Designing a nanobody against a putative pentatricopeptide protein

The target was a putative pentatricopeptide protein from Rosaceae, or possibly one domain of it.

Target sequence: MQELKIHPTEETFTCMINVYSSLGMFRNITFLWGDMKRNMDNGNLVVSRDLYEYLLLNFVRGGYFERVMEVINYMKEHSMFADKWMYRSEFLKLHKNLYRNLKASEARTYAQRKRLEYVQAFRKWVGID

Starting nanobody, numbered sequentially along the chain: QVQLQESGGGLVQAGDSLRLSCTTSGSLFRFLEMGWFRQAPGEEREFGASINFVGRTKYADSVKGRFTISRDNAKNTVYLQMNSLKAEDTAVYYCAAKFPGSGGRPFNAEYWGQGTQVTVSS

Predicted complex (target, then binder):
């Protein structure tokens, strides 16, 4: 029995990310990121710098700060450096209330504490402190 | 940071053609939806044309058939070809951009250029 092997291209992932982004379905982009990581690890996918930055934008907008820090680490491993100014701007526009609420008294659950840690790591990375 | 720079405006005669360009800074141009708006003195800024990341276009009724929006992802540039210009096309023309997922009608721009003046004399 013949095994069918299909490896999505960068353009395939780009199209799917664009569709989900236009629908505001940022959680689905995290699943695509999972598939992208597996394909990169297997040598079946090379991701361009501009697609990494597009993932960063979508994860910042969606509030998926663990995924943001993962993408940053992947970029660093490939000697790619993002322009931090846009992501700093997006954060200050969209998520300052999130940070304020998490900081004030909100680290009550393990999940909320982890979220705060990733938001703080992101804030340090973009230079907000 | 997405920054937009328009060029190509000027003074032309009615019936002439003019091509506007808008160059975008940064690495994310191919993911942007791009548009052109215009504003005549004393009026609200109005939608003219848009083009999304796959090249689908939309036009205001006032410019349909006369204006064509296009993009060149290799040059990070969007164009507005304006044909059969009329005196009522006189306005400041603004390049506009957004990422997908922004609502609003018909184009809820997130980024704006400084504008370029187009003046059409009779």

All structures and binding outcomes here were predicted by computer, and none was measured in an experiment.

The first candidate combined F53L and E110S. In the starting nanobody, F53 in CDR2 rested against the target's N18, and E110 in CDR3 formed a salt bridge with the target's R61. Computed binding went down sharply. The variant could not be placed reliably on the target, so the starting sequence remained the working design. Losing the charge pair was a plausible cause, though either mutation could have contributed.

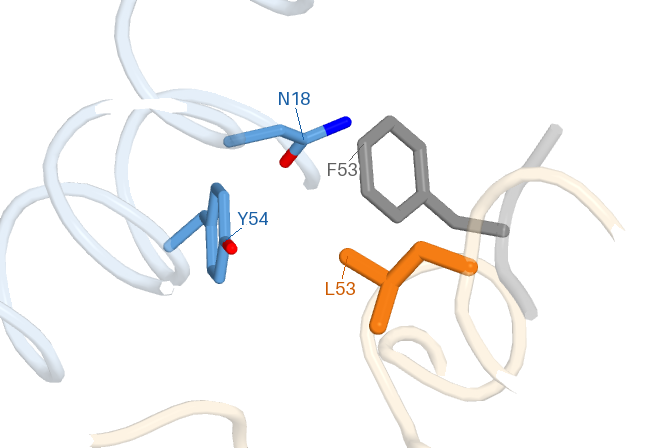
F53L near target N18 and Y54, with the old side chain in gray, the new one in orange and target residues in blue. The close-ups each come from a single predicted structure, whose polar contacts are dashed; the text follows the consensus of the predictions, so the two can differ.

Next came R30Y in CDR1 and F99D in CDR3. R30 had a salt bridge to target D50, while F99 lay against target L57, R61 and M86. This candidate ranked far lower, and its position on the target was uncertain. It probably suffered from giving up a charge pair, putting an acid in a largely nonpolar spot, or both.

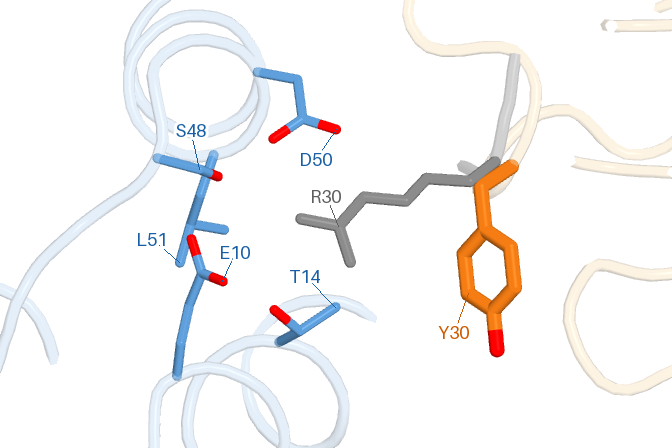
R30Y laid onto the working design's pose, near target E10, S48 and D50.

F99W and G101Y added bulk to CDR3, where F99 touched target L57, R61 and M86 and G101 only grazed target S21 and S22. The modelled interface deteriorated. W99 kept L57 and R61 but lost M86, Y101 reached target G24 and F26, and the binder's E110 gained a salt bridge to target K93. In CDR1, however, L28 lost target Y54 and F31 lost target L51, suggesting that the larger rings nudged that loop out of place.

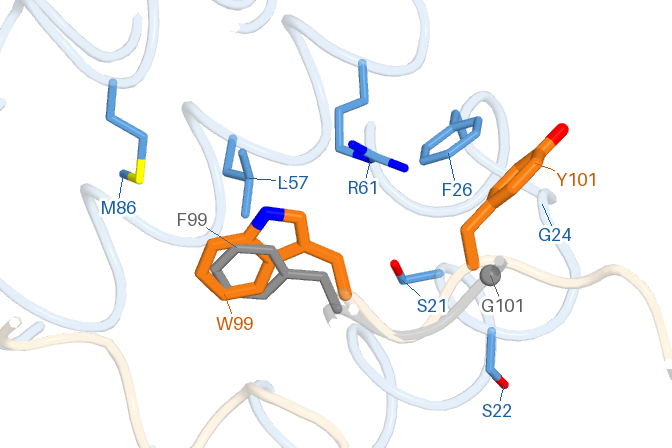
F99W and G101Y among target G24, F26, L57, R61 and M86.

Another candidate joined F53L, F99Q and G101S, replacing the ring beside target N18, the ring on target L57, R61 and M86, and the glycine near target S21 and S22. The set was predicted to diminish binding greatly. No dependable complex emerged, but the removal of two aromatic surfaces offered a likely explanation.

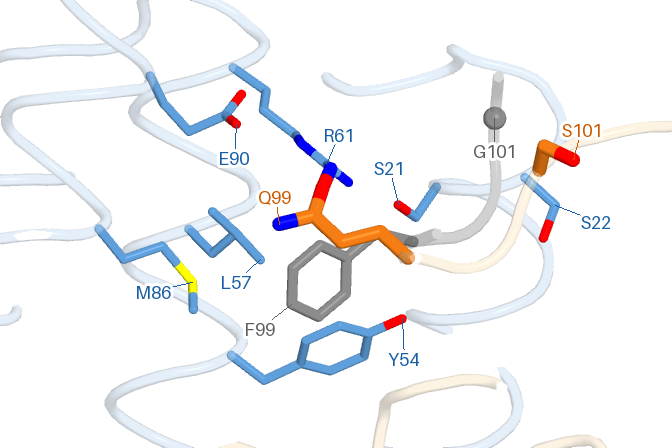
F99Q and G101S near target S21, S22, L57, R61 and M86.

F31K, F99P and G101T changed the same two CDR3 positions along with CDR1's F31, which nestled among target T14, D50, L51 and Y54. Computed binding fell steeply, leaving no trustworthy contacts to inspect. Lysine lacks a ring's flat face and proline restricts the backbone, so either could have disrupted the fit.

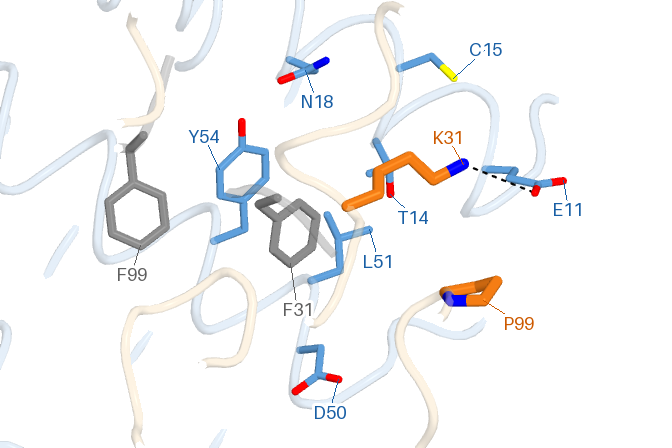
F31K and F99P with target T14, D50, L51 and Y54.

F53I and E110D kept a hydrophobic residue at the position facing target N18 and an acid at the one paired with target R61. The pair was expected to hurt badly, and the nanobody found no convincing placement. Aspartate is one carbon shorter than glutamate and may have struggled to reach the arginine, although its effect was not isolated.

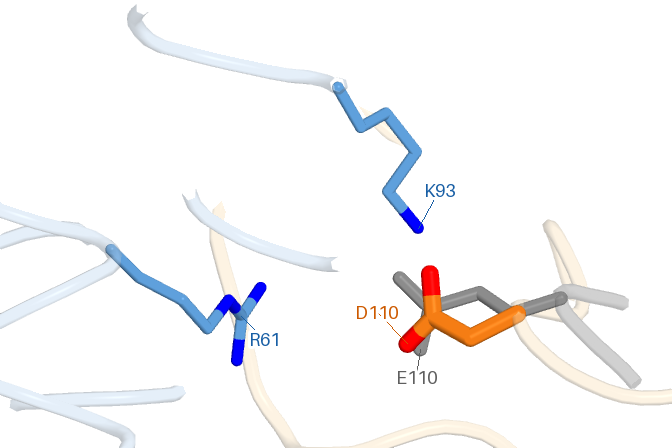
E110D beside target R61 and K93.

E110D was then combined with F53G and P100V. Besides the contacts with target R61 and N18, this involved a CDR3 proline that leaned on target S21 and S22. The candidate ranked far below the working design. With its binding geometry unresolved, the shorter acid, the missing ring and looser loops all remained possible causes.

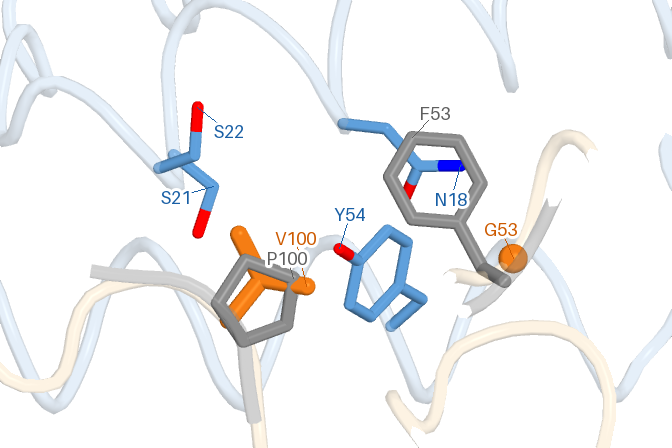
P100V and F53G near target N18, S21, S22 and Y54.

F31K was paired with G101N, altering the ring that met target T14, D50, L51 and Y54 and the glycine that skimmed target S21 and S22. The modelled interface deteriorated severely, with no reliable arrangement of the two proteins. Both candidates carrying K31 had fared poorly, hinting that a positive charge near target D50 could not replace aromatic packing.

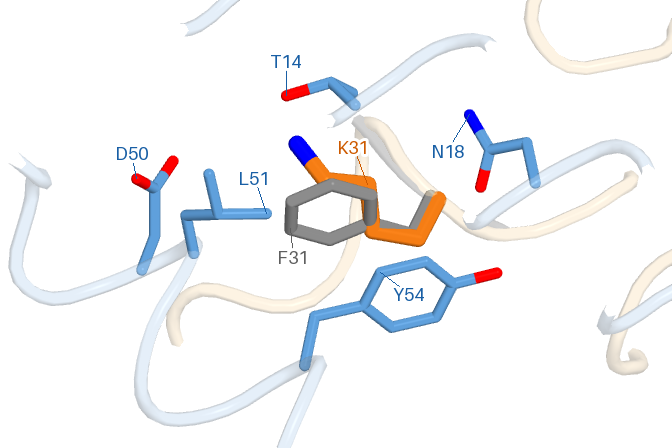
F31K laid onto the working design's pose, among target T14, D50, L51 and Y54.

G101T and P106A both fell in CDR3. G101 had only brushed target S21 and S22, and P106 made no lasting contact. Computed binding went up, and this became the working design. T101 settled against target F26 and R61 and hydrogen-bonded to R61, while A106 still had no steady partner. The binder's F99 lost its contact with target R61, and P100 its packing against target S21. Threonine's methyl and hydroxyl groups seemed well suited to this spot, though A106 might have helped through loop shape. The earlier setback involving G101T now looked more attributable to F31K or F99P.

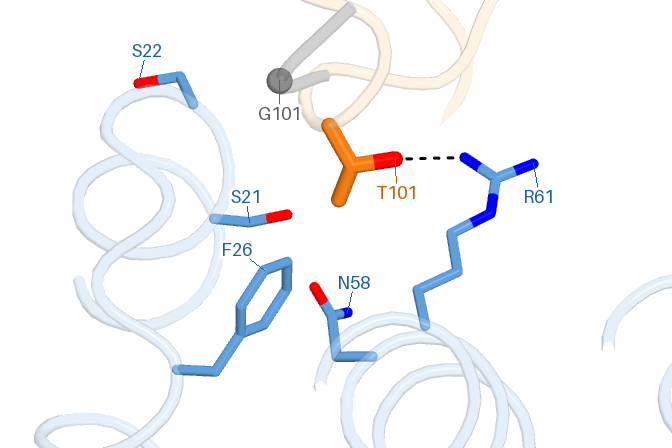
G101T near target S21, S22, F26 and R61.

On that background came L28M in CDR1 and V54D in CDR2. L28 touched target E53, Y54 and M86, whereas the binder's V54 had no consistent contact. The pair was predicted to boost binding, and both were kept. M28 retained the same neighbors, and the binder's F99 gained contact with target Y54. Flexible methionine may have let the surfaces settle together, but the contacts did not reveal which mutation mattered.

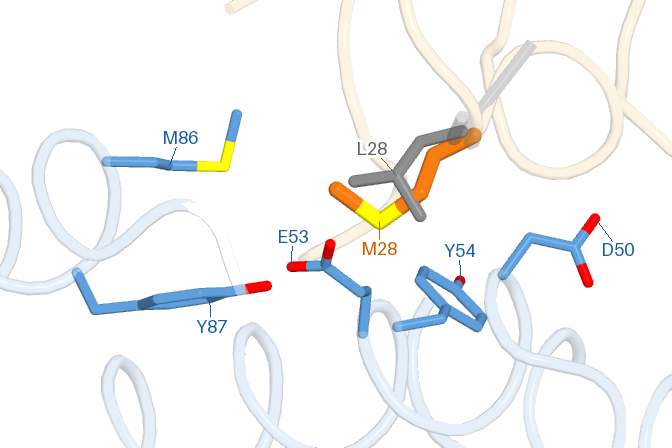
L28M among target D50, E53, Y54 and M86.

The next mutations were R30I and S102D. In the working design, R30 formed salt bridges with target E10 and D50 and a hydrogen bond with S48, while S102 in CDR3 lightly touched target S21, S22 and G24. Computed binding went far down. Neither new residue held a steady contact. An unfavorable approach between binder E110 and target E90 disappeared, but this apparently counted for little beside the loss of arginine's polar network.

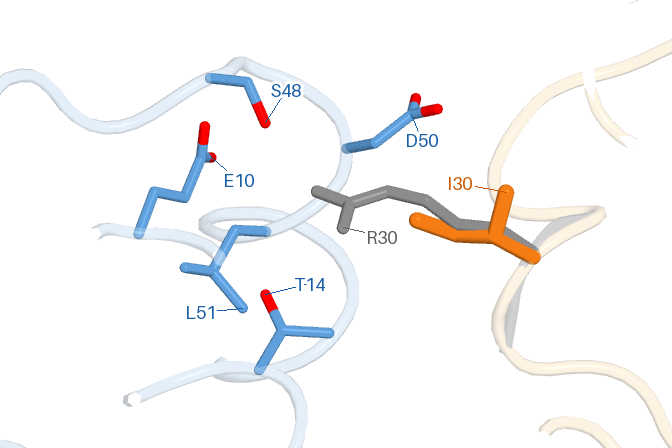
R30I beside target E10, S48 and D50.

F53I, P100N and S102R were tried together. F53 lay against target N18, P100 touched target S22 and made a backbone hydrogen bond to S21, and S102 skimmed the same serines. The modelled interface improved, and all three mutations entered the working design. I53 kept the N18 contact, N100 made only glancing contact, and R102 formed a backbone-to-backbone hydrogen bond with target S21. Binder E110 also no longer sat close to target E90. Because the new bond used the main chain, a change in loop shape was a plausible reason for the gain. The tolerance of I53 here also cast suspicion on E110D in their earlier pairing.

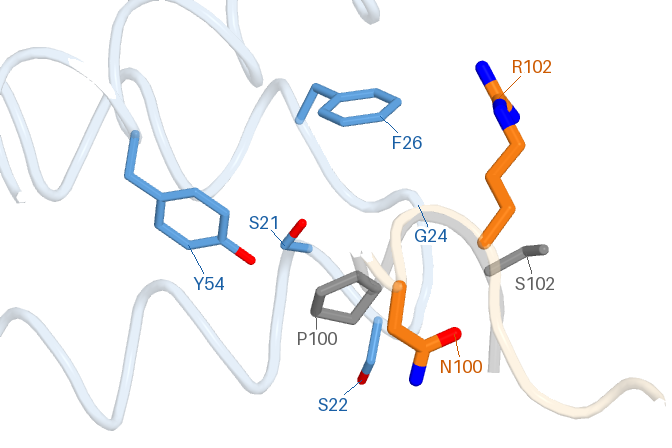
P100N and S102R near target S21, S22, G24 and F26.

F99E and T101K introduced charges into CDR3. F99 now rested on target Y54, L57 and R61, and T101 touched target F26 and hydrogen-bonded to R61. The candidate ranked much lower and had no credible bound position. Glutamate probably suited the nonpolar patch poorly, and lysine may have been repelled by the target's R61.

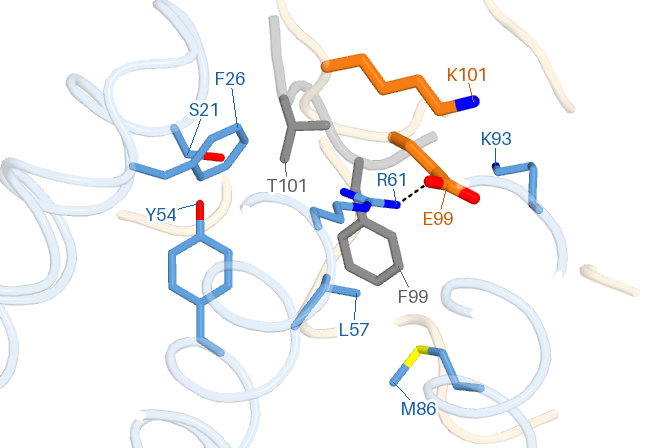
T101K and F99E among target F26, Y54, L57 and R61.

S27P and G103Y altered two hydrogen-bonding positions: S27 in CDR1 bonded to target E53, and G103 in CDR3 bonded backbone to backbone with target S22. Together they were expected to hurt considerably. Y103 kept its backbone bond and added packing against target S22 and L23. P27 lost the E53 bond and touched target D50 instead, while binder R30 stopped packing against D50. Disturbing CDR1 seemed the likelier cause, though losing glycine's flexibility may also have been costly.

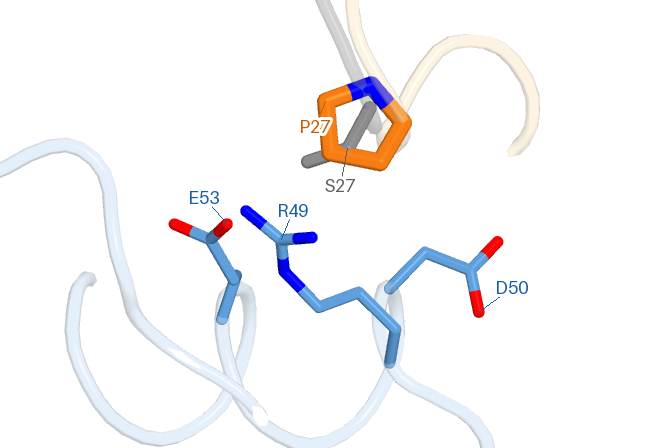
S27P beside target R49, D50 and E53.

S27K, R102Y and G103N replaced the residues that hydrogen-bonded to target E53, S21 and S22, respectively. Computed binding dropped heavily, and the complex was too uncertain to show why. Both candidates that changed S27 and G103 ranked far lower, suggesting that at least one of these small residues mattered.

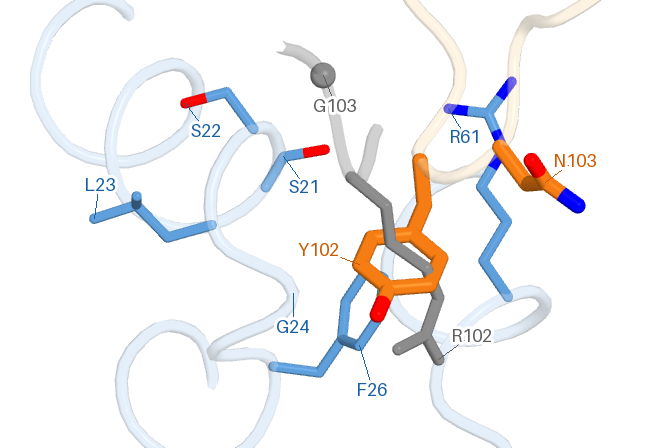
R102Y and G103N near target S21, S22, L23 and G24.

The best design overall carried L28M, F53I, V54D, P100N, G101T, S102R and P106A. It ranked far higher than the starting nanobody, and its interface was predicted with confidence.

Final sequence: QVQLQESGGGLVQAGDSLRLSCTTSGSMFRFLEMGWFRQAPGEEREFGASINIDGRTKYADSVKGRFTISRDNAKNTVYLQMNSLKAEDTAVYYCAAKFNTRGGRAFNAEYWGQGTQVTVSS

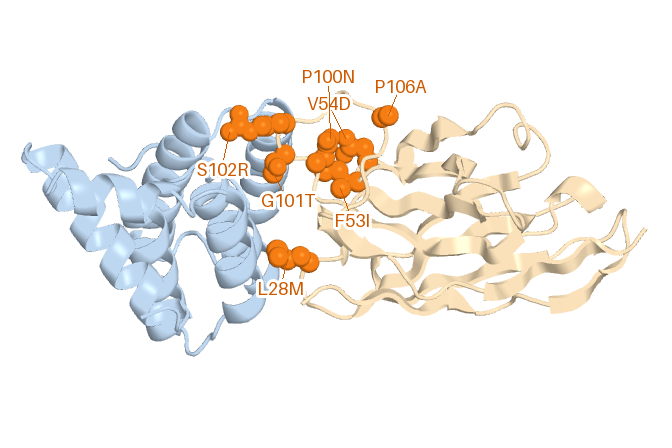
The whole final complex, with the target in pale blue, the binder in pale orange and side chains that differ from the start as orange spheres.

Against this target, the predictions favored a hydrophobic center around the target's Y54, supplied by the binder's M28, F31 and F99. Matched polar groups flanked it: binder R30 met target E10, D50 and S48, binder S27 bonded to target E53, and binder E110 paired with target R61. The framework's Q1 added contacts with target D83 and W85. In CDR3, the favored arrangement was a compact threonine at 101 against target F26 and R61, followed by backbone bonds from R102 and G103 to target S21 and S22. At binder position 53, either phenylalanine or isoleucine could cover target N18.

The predictions disfavored candidates that put charged or polar residues at binder positions 31 or 99, removed R30, shortened or neutralized E110, crowded 99 and 101 with larger rings, or replaced S27 and G103 together. Since every candidate carried more than one mutation, these preferences remained inferences, but they pointed toward preserving the aromatic center and its charge pairs while refining the loop contacts around them.